# A nanobody against a beta-hydroxyacyl-ACP dehydratase

The target is a beta-hydroxyacyl-ACP dehydratase from Flavobacteriales, possibly a single domain of it. All structures and changes in binding described here are predicted, not measured.

Target sequence: MTTSKKIPAVDLIPQKEPFVFVDHVFDFTDKMFKSTFEVPENHVFVEDGELLKAGFVEVVAQSLAAGLTFFNKDESPKIGFIGEVKGFKINGKAKVKDVLDVAVEVQNEVFNVLIISGKISIQGNLIAEGLLKLVIQDQ

Starting nanobody: QVQLQESGGGLVQAGGSLRLSCAASGSISDIDALTWYRQAPGKQREWVATMFGSGRTVYASSVEGRFTLSRDNAKNTVYLQMNSLKPEDTAVYYCNLYYEDDAYWGQGTQVTVSS

Numbering is sequential along each chain, without an antibody scheme. The nanobody's CDR2 sits on the target loop from Val44 to Glu47. CDR3 touches the helical target residues Lys53, Ala54 and Val57 and pairs with the backbone at Val85 and Phe88. The framework covers target Pro18, Phe19 and Lys78 to Gly83. Each variant is built on and compared with the reference, the best design so far.

## CDR2 and the edge of CDR3

The first substitution is arginine 56 to tyrosine. The arginine forms a salt bridge with target Glu47 and hydrogen-bonds to the Val44 backbone. Predicted binding is greatly reduced. No reliable pose emerges, plausibly because tyrosine cannot replace the charge pairing.

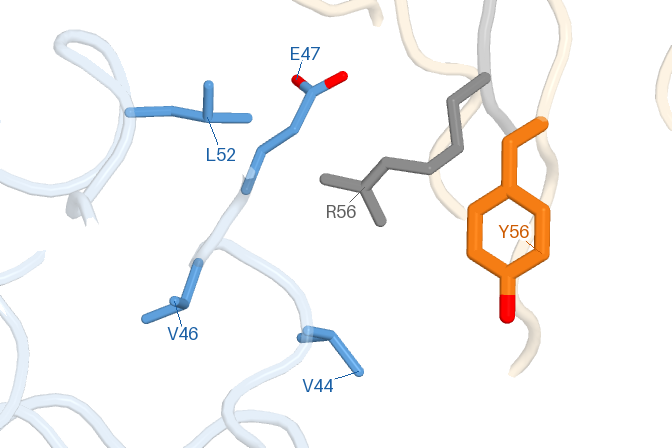
Arginine 56 to tyrosine near target Val44 and Glu47, with the old side chain gray, the new one orange and target residues blue. Each close-up shows one of several predicted models, with close polar atoms joined by dashes; the discussion ignores those that don't recur across predictions.

Valine 58 to phenylalanine comes with alanine 103 to methionine. The valine rests on target Val44, and the alanine pairs with the Val85 backbone. The variant comes out behind in the prediction. Both contacts persist and Met103 adds target Ile82 and Glu84, but binder Tyr37 loses Phe19 and Glu58. The added bulk may disturb the framework's seating.

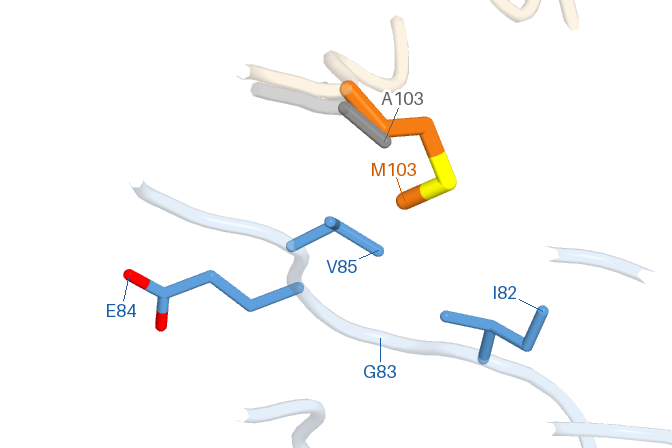
Alanine 103 to methionine beside target Ile82 to Val85.

Next are serine 54 to arginine and aspartate 102 to glutamate. The serine hydrogen-bonds to target Glu47, while the aspartate touches Lys86 and bonds to the Gly87 backbone. The pair is predicted to be harmless, with no clear gain. Arg54 forms salt bridges with target Glu47 and Asp48, but Glu102 only grazes the target, so the effects may cancel.

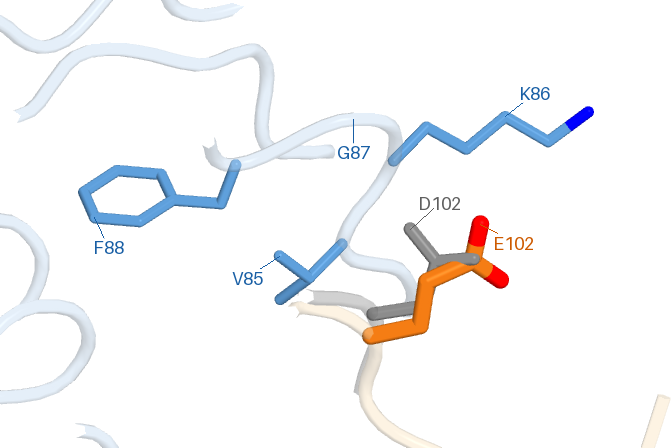
Aspartate 102 to glutamate beside target Val85 to Phe88.

## The helix and the exposed backbone

This variant combines aspartate 32 to glutamate, tyrosine 98 to phenylalanine and aspartate 102 to serine. Asp32 grazes target Lys53, Tyr98 lies on Lys53, Ala54 and Val57, and Asp102 contacts Lys86 and Gly87. The modelled interaction gets stronger, and all three substitutions enter the reference. The longer Glu32 packs against Lys53, Phe98 covers the same largely nonpolar patch, and Ser102 keeps the Gly87 bond. Their individual contributions cannot be separated.

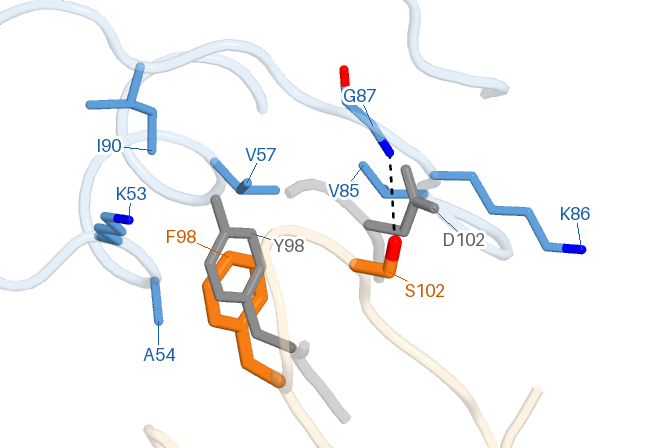
Tyrosine 98 to phenylalanine and aspartate 102 to serine, with target Lys53, Ala54, Val57 and Gly87.

Aspartate 101 to glutamate changes a residue that now has a salt bridge to target Lys53 and backbone bonds to Gly87 and Phe88. It is predicted to be helpful and is carried forward. Glu101 gives up the salt bridge but keeps the backbone pairing and packs on Phe88, which may be the more useful contact.

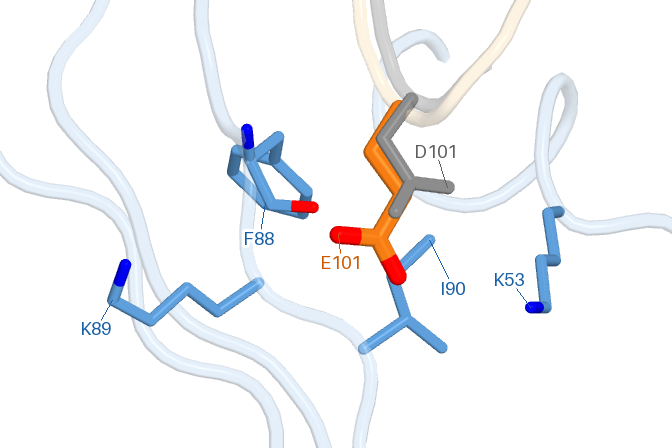
Aspartate 101 to glutamate among target Lys53, Phe88 and Ile90.

Phenylalanine 52 to arginine is tried with two reversions, phenylalanine 98 to tyrosine and glutamate 101 to aspartate. Phe52 lies on target Phe45 and Leu52, Phe98 on the helix, and Glu101 on Phe88. The result is far inferior by the score. Arg52 turns to target Glu47, Tyr98 bonds to Glu58, and the pose shifts. Losing the nonpolar packing at 52 may add to the cost of undoing earlier substitutions.

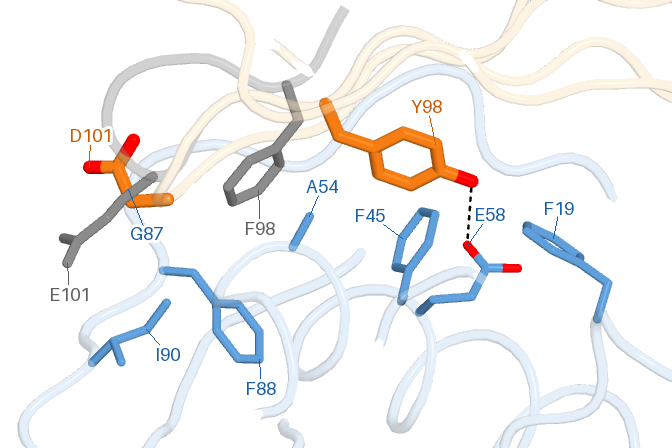
Glutamate 101 to aspartate and phenylalanine 98 to tyrosine, with target Phe45, Ala54, Glu58 and Phe88.

Glutamate 101 to serine and serine 102 to tyrosine alter the residues bonded to the backbone of target Gly87 and Phe88. Predicted binding is sharply reduced. Ser101 hardly reaches the target, and Tyr102 leans on Val85 and Lys86. The lost hydrogen bonds are a likely cause.

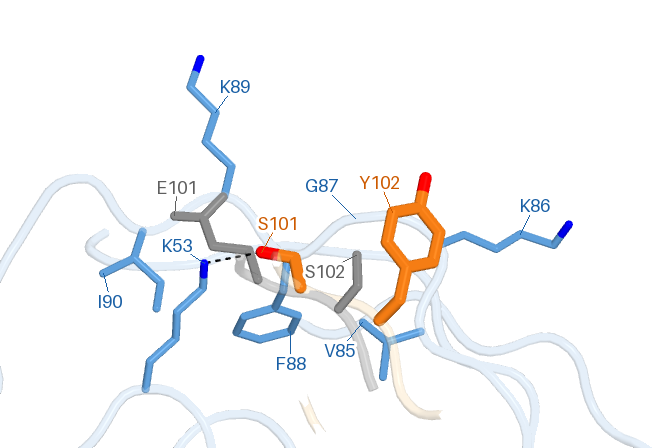
Glutamate 101 to serine and serine 102 to tyrosine along target Val85 to Ile90.

## The Glu47 loop and the helix face

Valine 58 to tyrosine puts a ring where the valine meets target Val44. The modelled interaction gets much weaker. Tyr58 still touches Val44, while binder Arg56 loses its bond to the Val46 backbone and Trp105 leaves Phe81. As with phenylalanine, a ring here may unsettle other contacts.

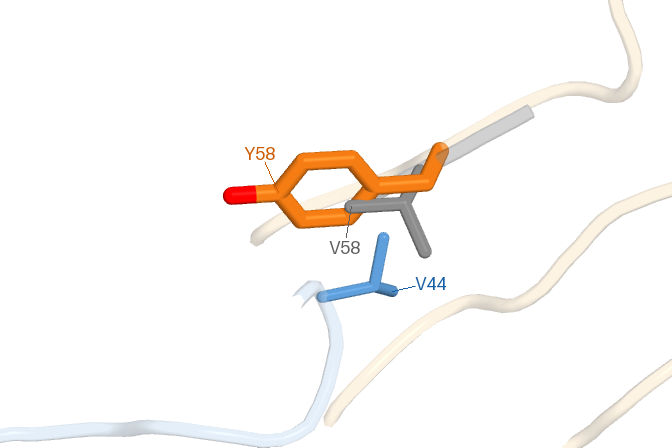
Valine 58 to tyrosine against target Val44.

Alanine 33 to leucine accompanies arginine 56 to methionine. The alanine skims target Ala54, and the arginine holds Glu47 and the nearby backbone. This variant falls far behind in the prediction, with no dependable pose. Methionine lacks arginine's charge and hydrogen-bond donors, though the leucine may also contribute.

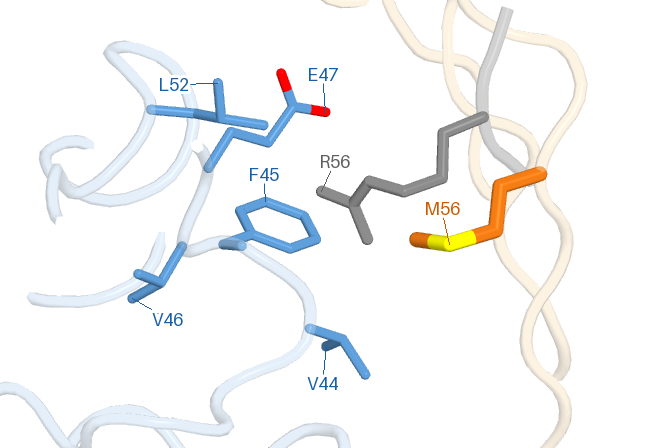
Arginine 56 to methionine beside target Val44 to Glu47.

Phenylalanine 98 to arginine replaces the ring lying on target Lys53, Ala54 and Val57. It is predicted to be very harmful. Arg98 gains a salt bridge to target Glu58 but leaves Lys53 and Val57, and binder Gln39 and Gln44 lose hydrogen bonds. The charge pair apparently cannot make up for the ring's packing.

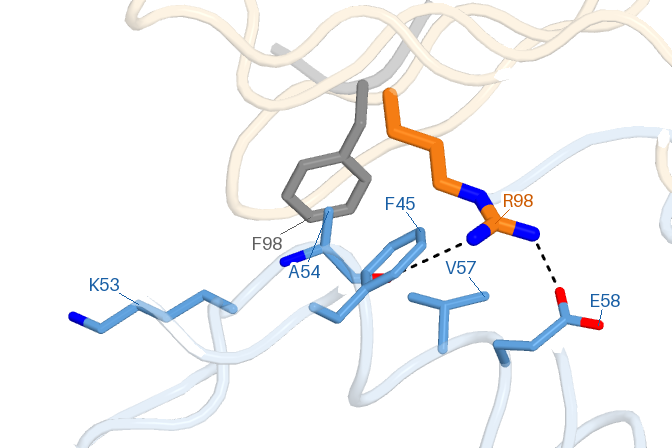
Phenylalanine 98 to arginine near target Ala54, Val57 and Glu58.

Arginine 56 to isoleucine and phenylalanine 98 to proline change the contacts with target Glu47 and the helix together. The variant is far inferior by the score. The nanobody adopts a different pose, with Ile56 on target Leu134 and Pro98 on Phe19 and Val44, suggesting that the old side chains helped set its orientation.

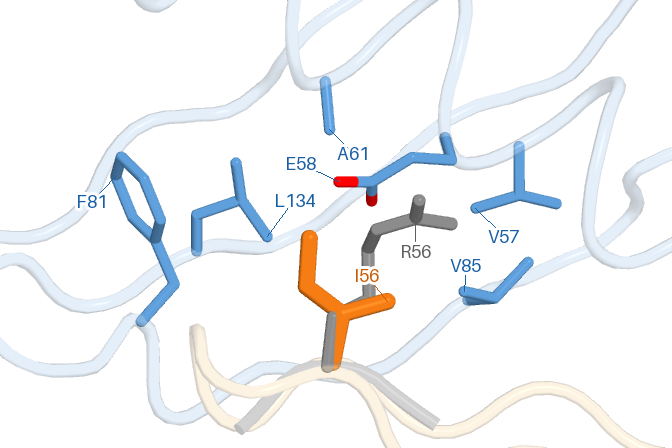
Arginine 56 to isoleucine near target Leu134, with the old binder laid onto the new pose.

## Contacts across the three CDRs

Alanine 33 to valine is paired with glutamate 101 to asparagine. The alanine has only slight contact with target Ala54, while the glutamate packs on Phe88 and pairs with the backbone there. Predicted binding is improved, and this becomes the reference. Val33 packs on target Phe45 and Ala54. Asn101 keeps the pairing, adds a bond to the Phe88 backbone and reaches Ile90. Either closer fit could explain the gain, which comes even though binder Glu32 no longer packs on Lys53.

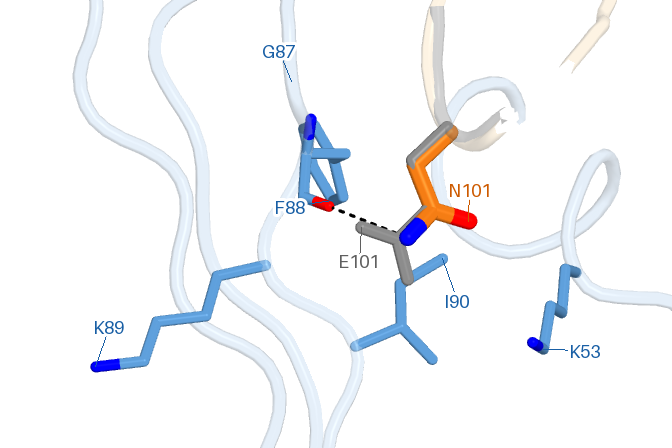
Glutamate 101 to asparagine beside target Gly87, Phe88 and Ile90.

Phenylalanine 98 to leucine puts a smaller hydrophobic group at the contact with target Lys53, Ala54 and Val57. The modelled interaction weakens greatly. The pose shifts and Leu98 lands on target Val110, so hydrophobicity alone seems insufficient without the broad, flat ring.

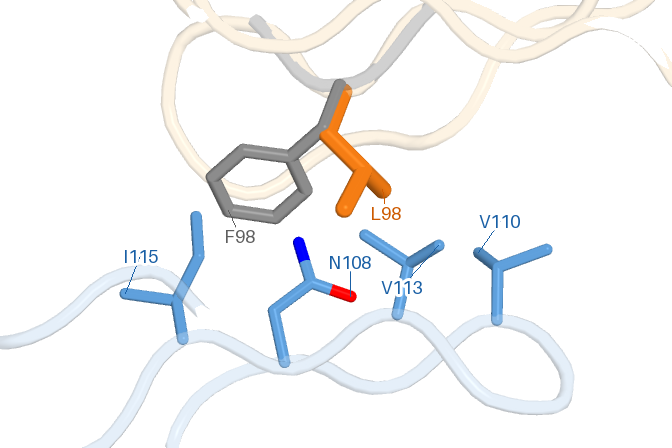
Phenylalanine 98 to leucine near target Val110, with the old binder laid onto the new pose.

Phenylalanine 52 to tyrosine and arginine 56 to alanine affect the packing on target Phe45 and Leu52 and the salt bridge to Glu47. The pair comes out far behind in the prediction. Tyr52 bonds to the target's Val44 backbone but leaves Phe45, and Ala56 scarcely reaches Glu47. A neutral hydroxyl probably cannot stand in for the arginine.

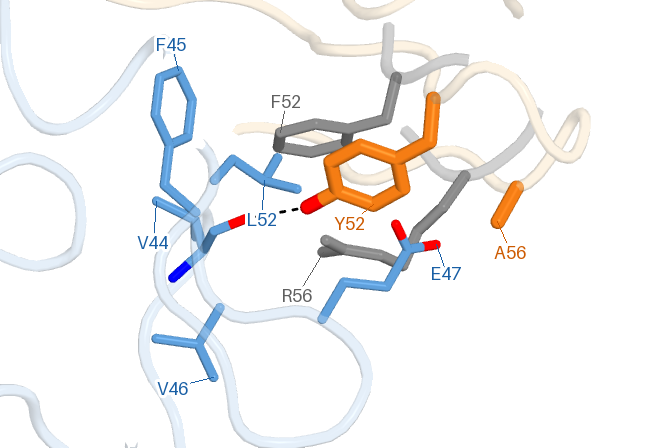
Phenylalanine 52 to tyrosine and arginine 56 to alanine, with target Val44, Phe45, Glu47 and Leu52.

Serine 54 to asparagine joins asparagine 101 to serine and serine 102 to asparagine. The old residues bond to target Glu47, the Gly87–Phe88 backbone and the Gly87 backbone, respectively. Predicted binding is much reduced. Asn54 and Asn102 preserve their bonds, whereas Ser101 keeps only backbone pairing with Phe88. Its lost packing on Phe88 and Ile90 is a plausible cause, though not an isolated one.

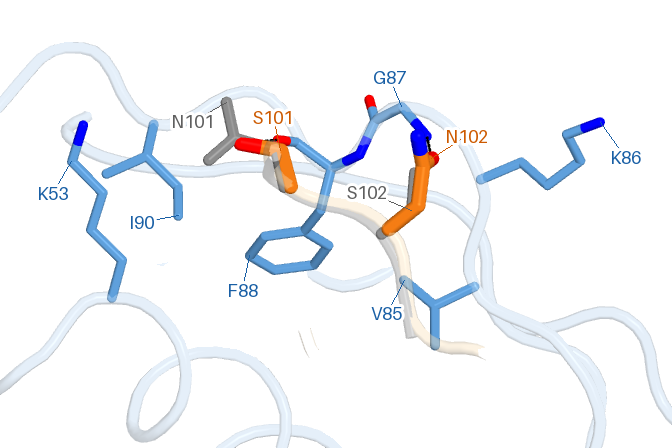
Asparagine 101 to serine and serine 102 to asparagine along target Val85 to Ile90.

Phenylalanine 52 to threonine, valine 58 to methionine and phenylalanine 98 to leucine change the residues on target Phe45 and Leu52, on Val44, and on the helix. Together they are predicted to be very harmful. In a shifted pose, Thr52 bonds to target Glu47, Met58 reaches Pro18, and Leu98 touches Ala54 and Ile82. Leucine 98 is already costly alone, so the other two are hard to judge.

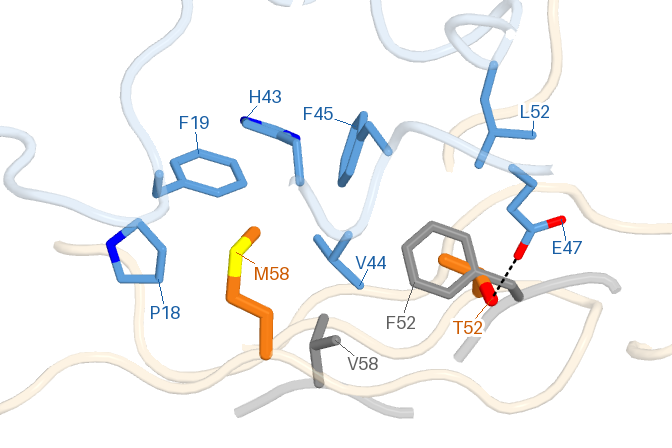
Phenylalanine 52 to threonine and valine 58 to methionine, with target Pro18, Val44, Glu47 and Leu52.

Arginine 56 to tyrosine returns with asparagine 101 to isoleucine, replacing the partners of target Glu47 and Phe88. The modelled interaction is far weaker. The pose moves, leaving Tyr56 grazing target Gly83 and Ile101 with a backbone bond to Asn108. The tyrosine's earlier result on its own could account for this.

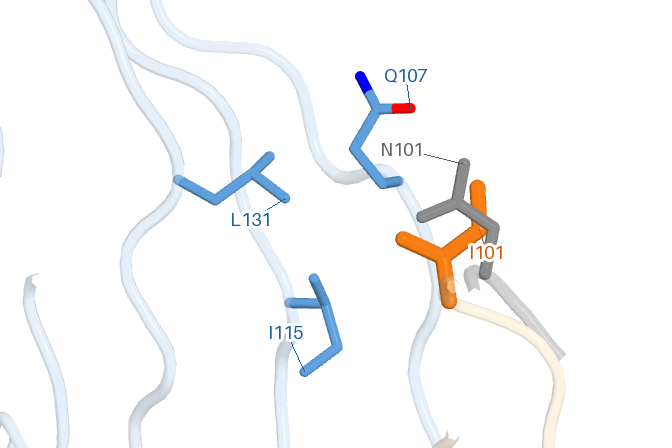
Asparagine 101 to isoleucine near target Gln107, Ile115 and Leu131, with the old binder laid onto the new pose.

## The resulting interface

The best design carries Glu32, Val33, Phe98, Asn101 and Ser102. It is far superior to the start by the score, and its interface is predicted with confidence.

Final nanobody: QVQLQESGGGLVQAGGSLRLSCAASGSISDIEVLTWYRQAPGKQREWVATMFGSGRTVYASSVEGRFTLSRDNAKNTVYLQMNSLKPEDTAVYYCNLFYENSAYWGQGTQVTVSS

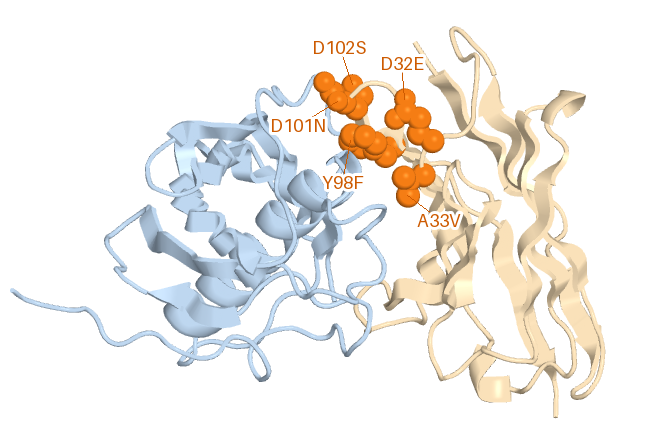
The final complex, with the target pale blue, the binder pale orange and side chains that differ from the start as orange spheres.

At the target's Val44–Glu47 loop, the predictions favor arginine at binder position 56 for its charge and backbone bonding, phenylalanine at 52 over Phe45 and Leu52, and a compact valine at 58. On the helix they favor an aromatic ring at 98, with valine at 33 bridging target Phe45 and Ala54.

Along target Val85 to Ile90, they favor preserved backbone hydrogen bonds, with asparagine at binder 101, serine at 102 and alanine at 103. Several of these preferences rest on combined substitutions. The unchanged framework residues Tyr37, Gln39, Gln44, Arg45, Trp47 and Trp105 supply much of the remaining interface.

The predictions argue against removing Arg56, placing a ring at 58, using leucine or arginine at 98, or shortening 101 to serine. Here, a new salt bridge is not expected to compensate for lost aromatic packing.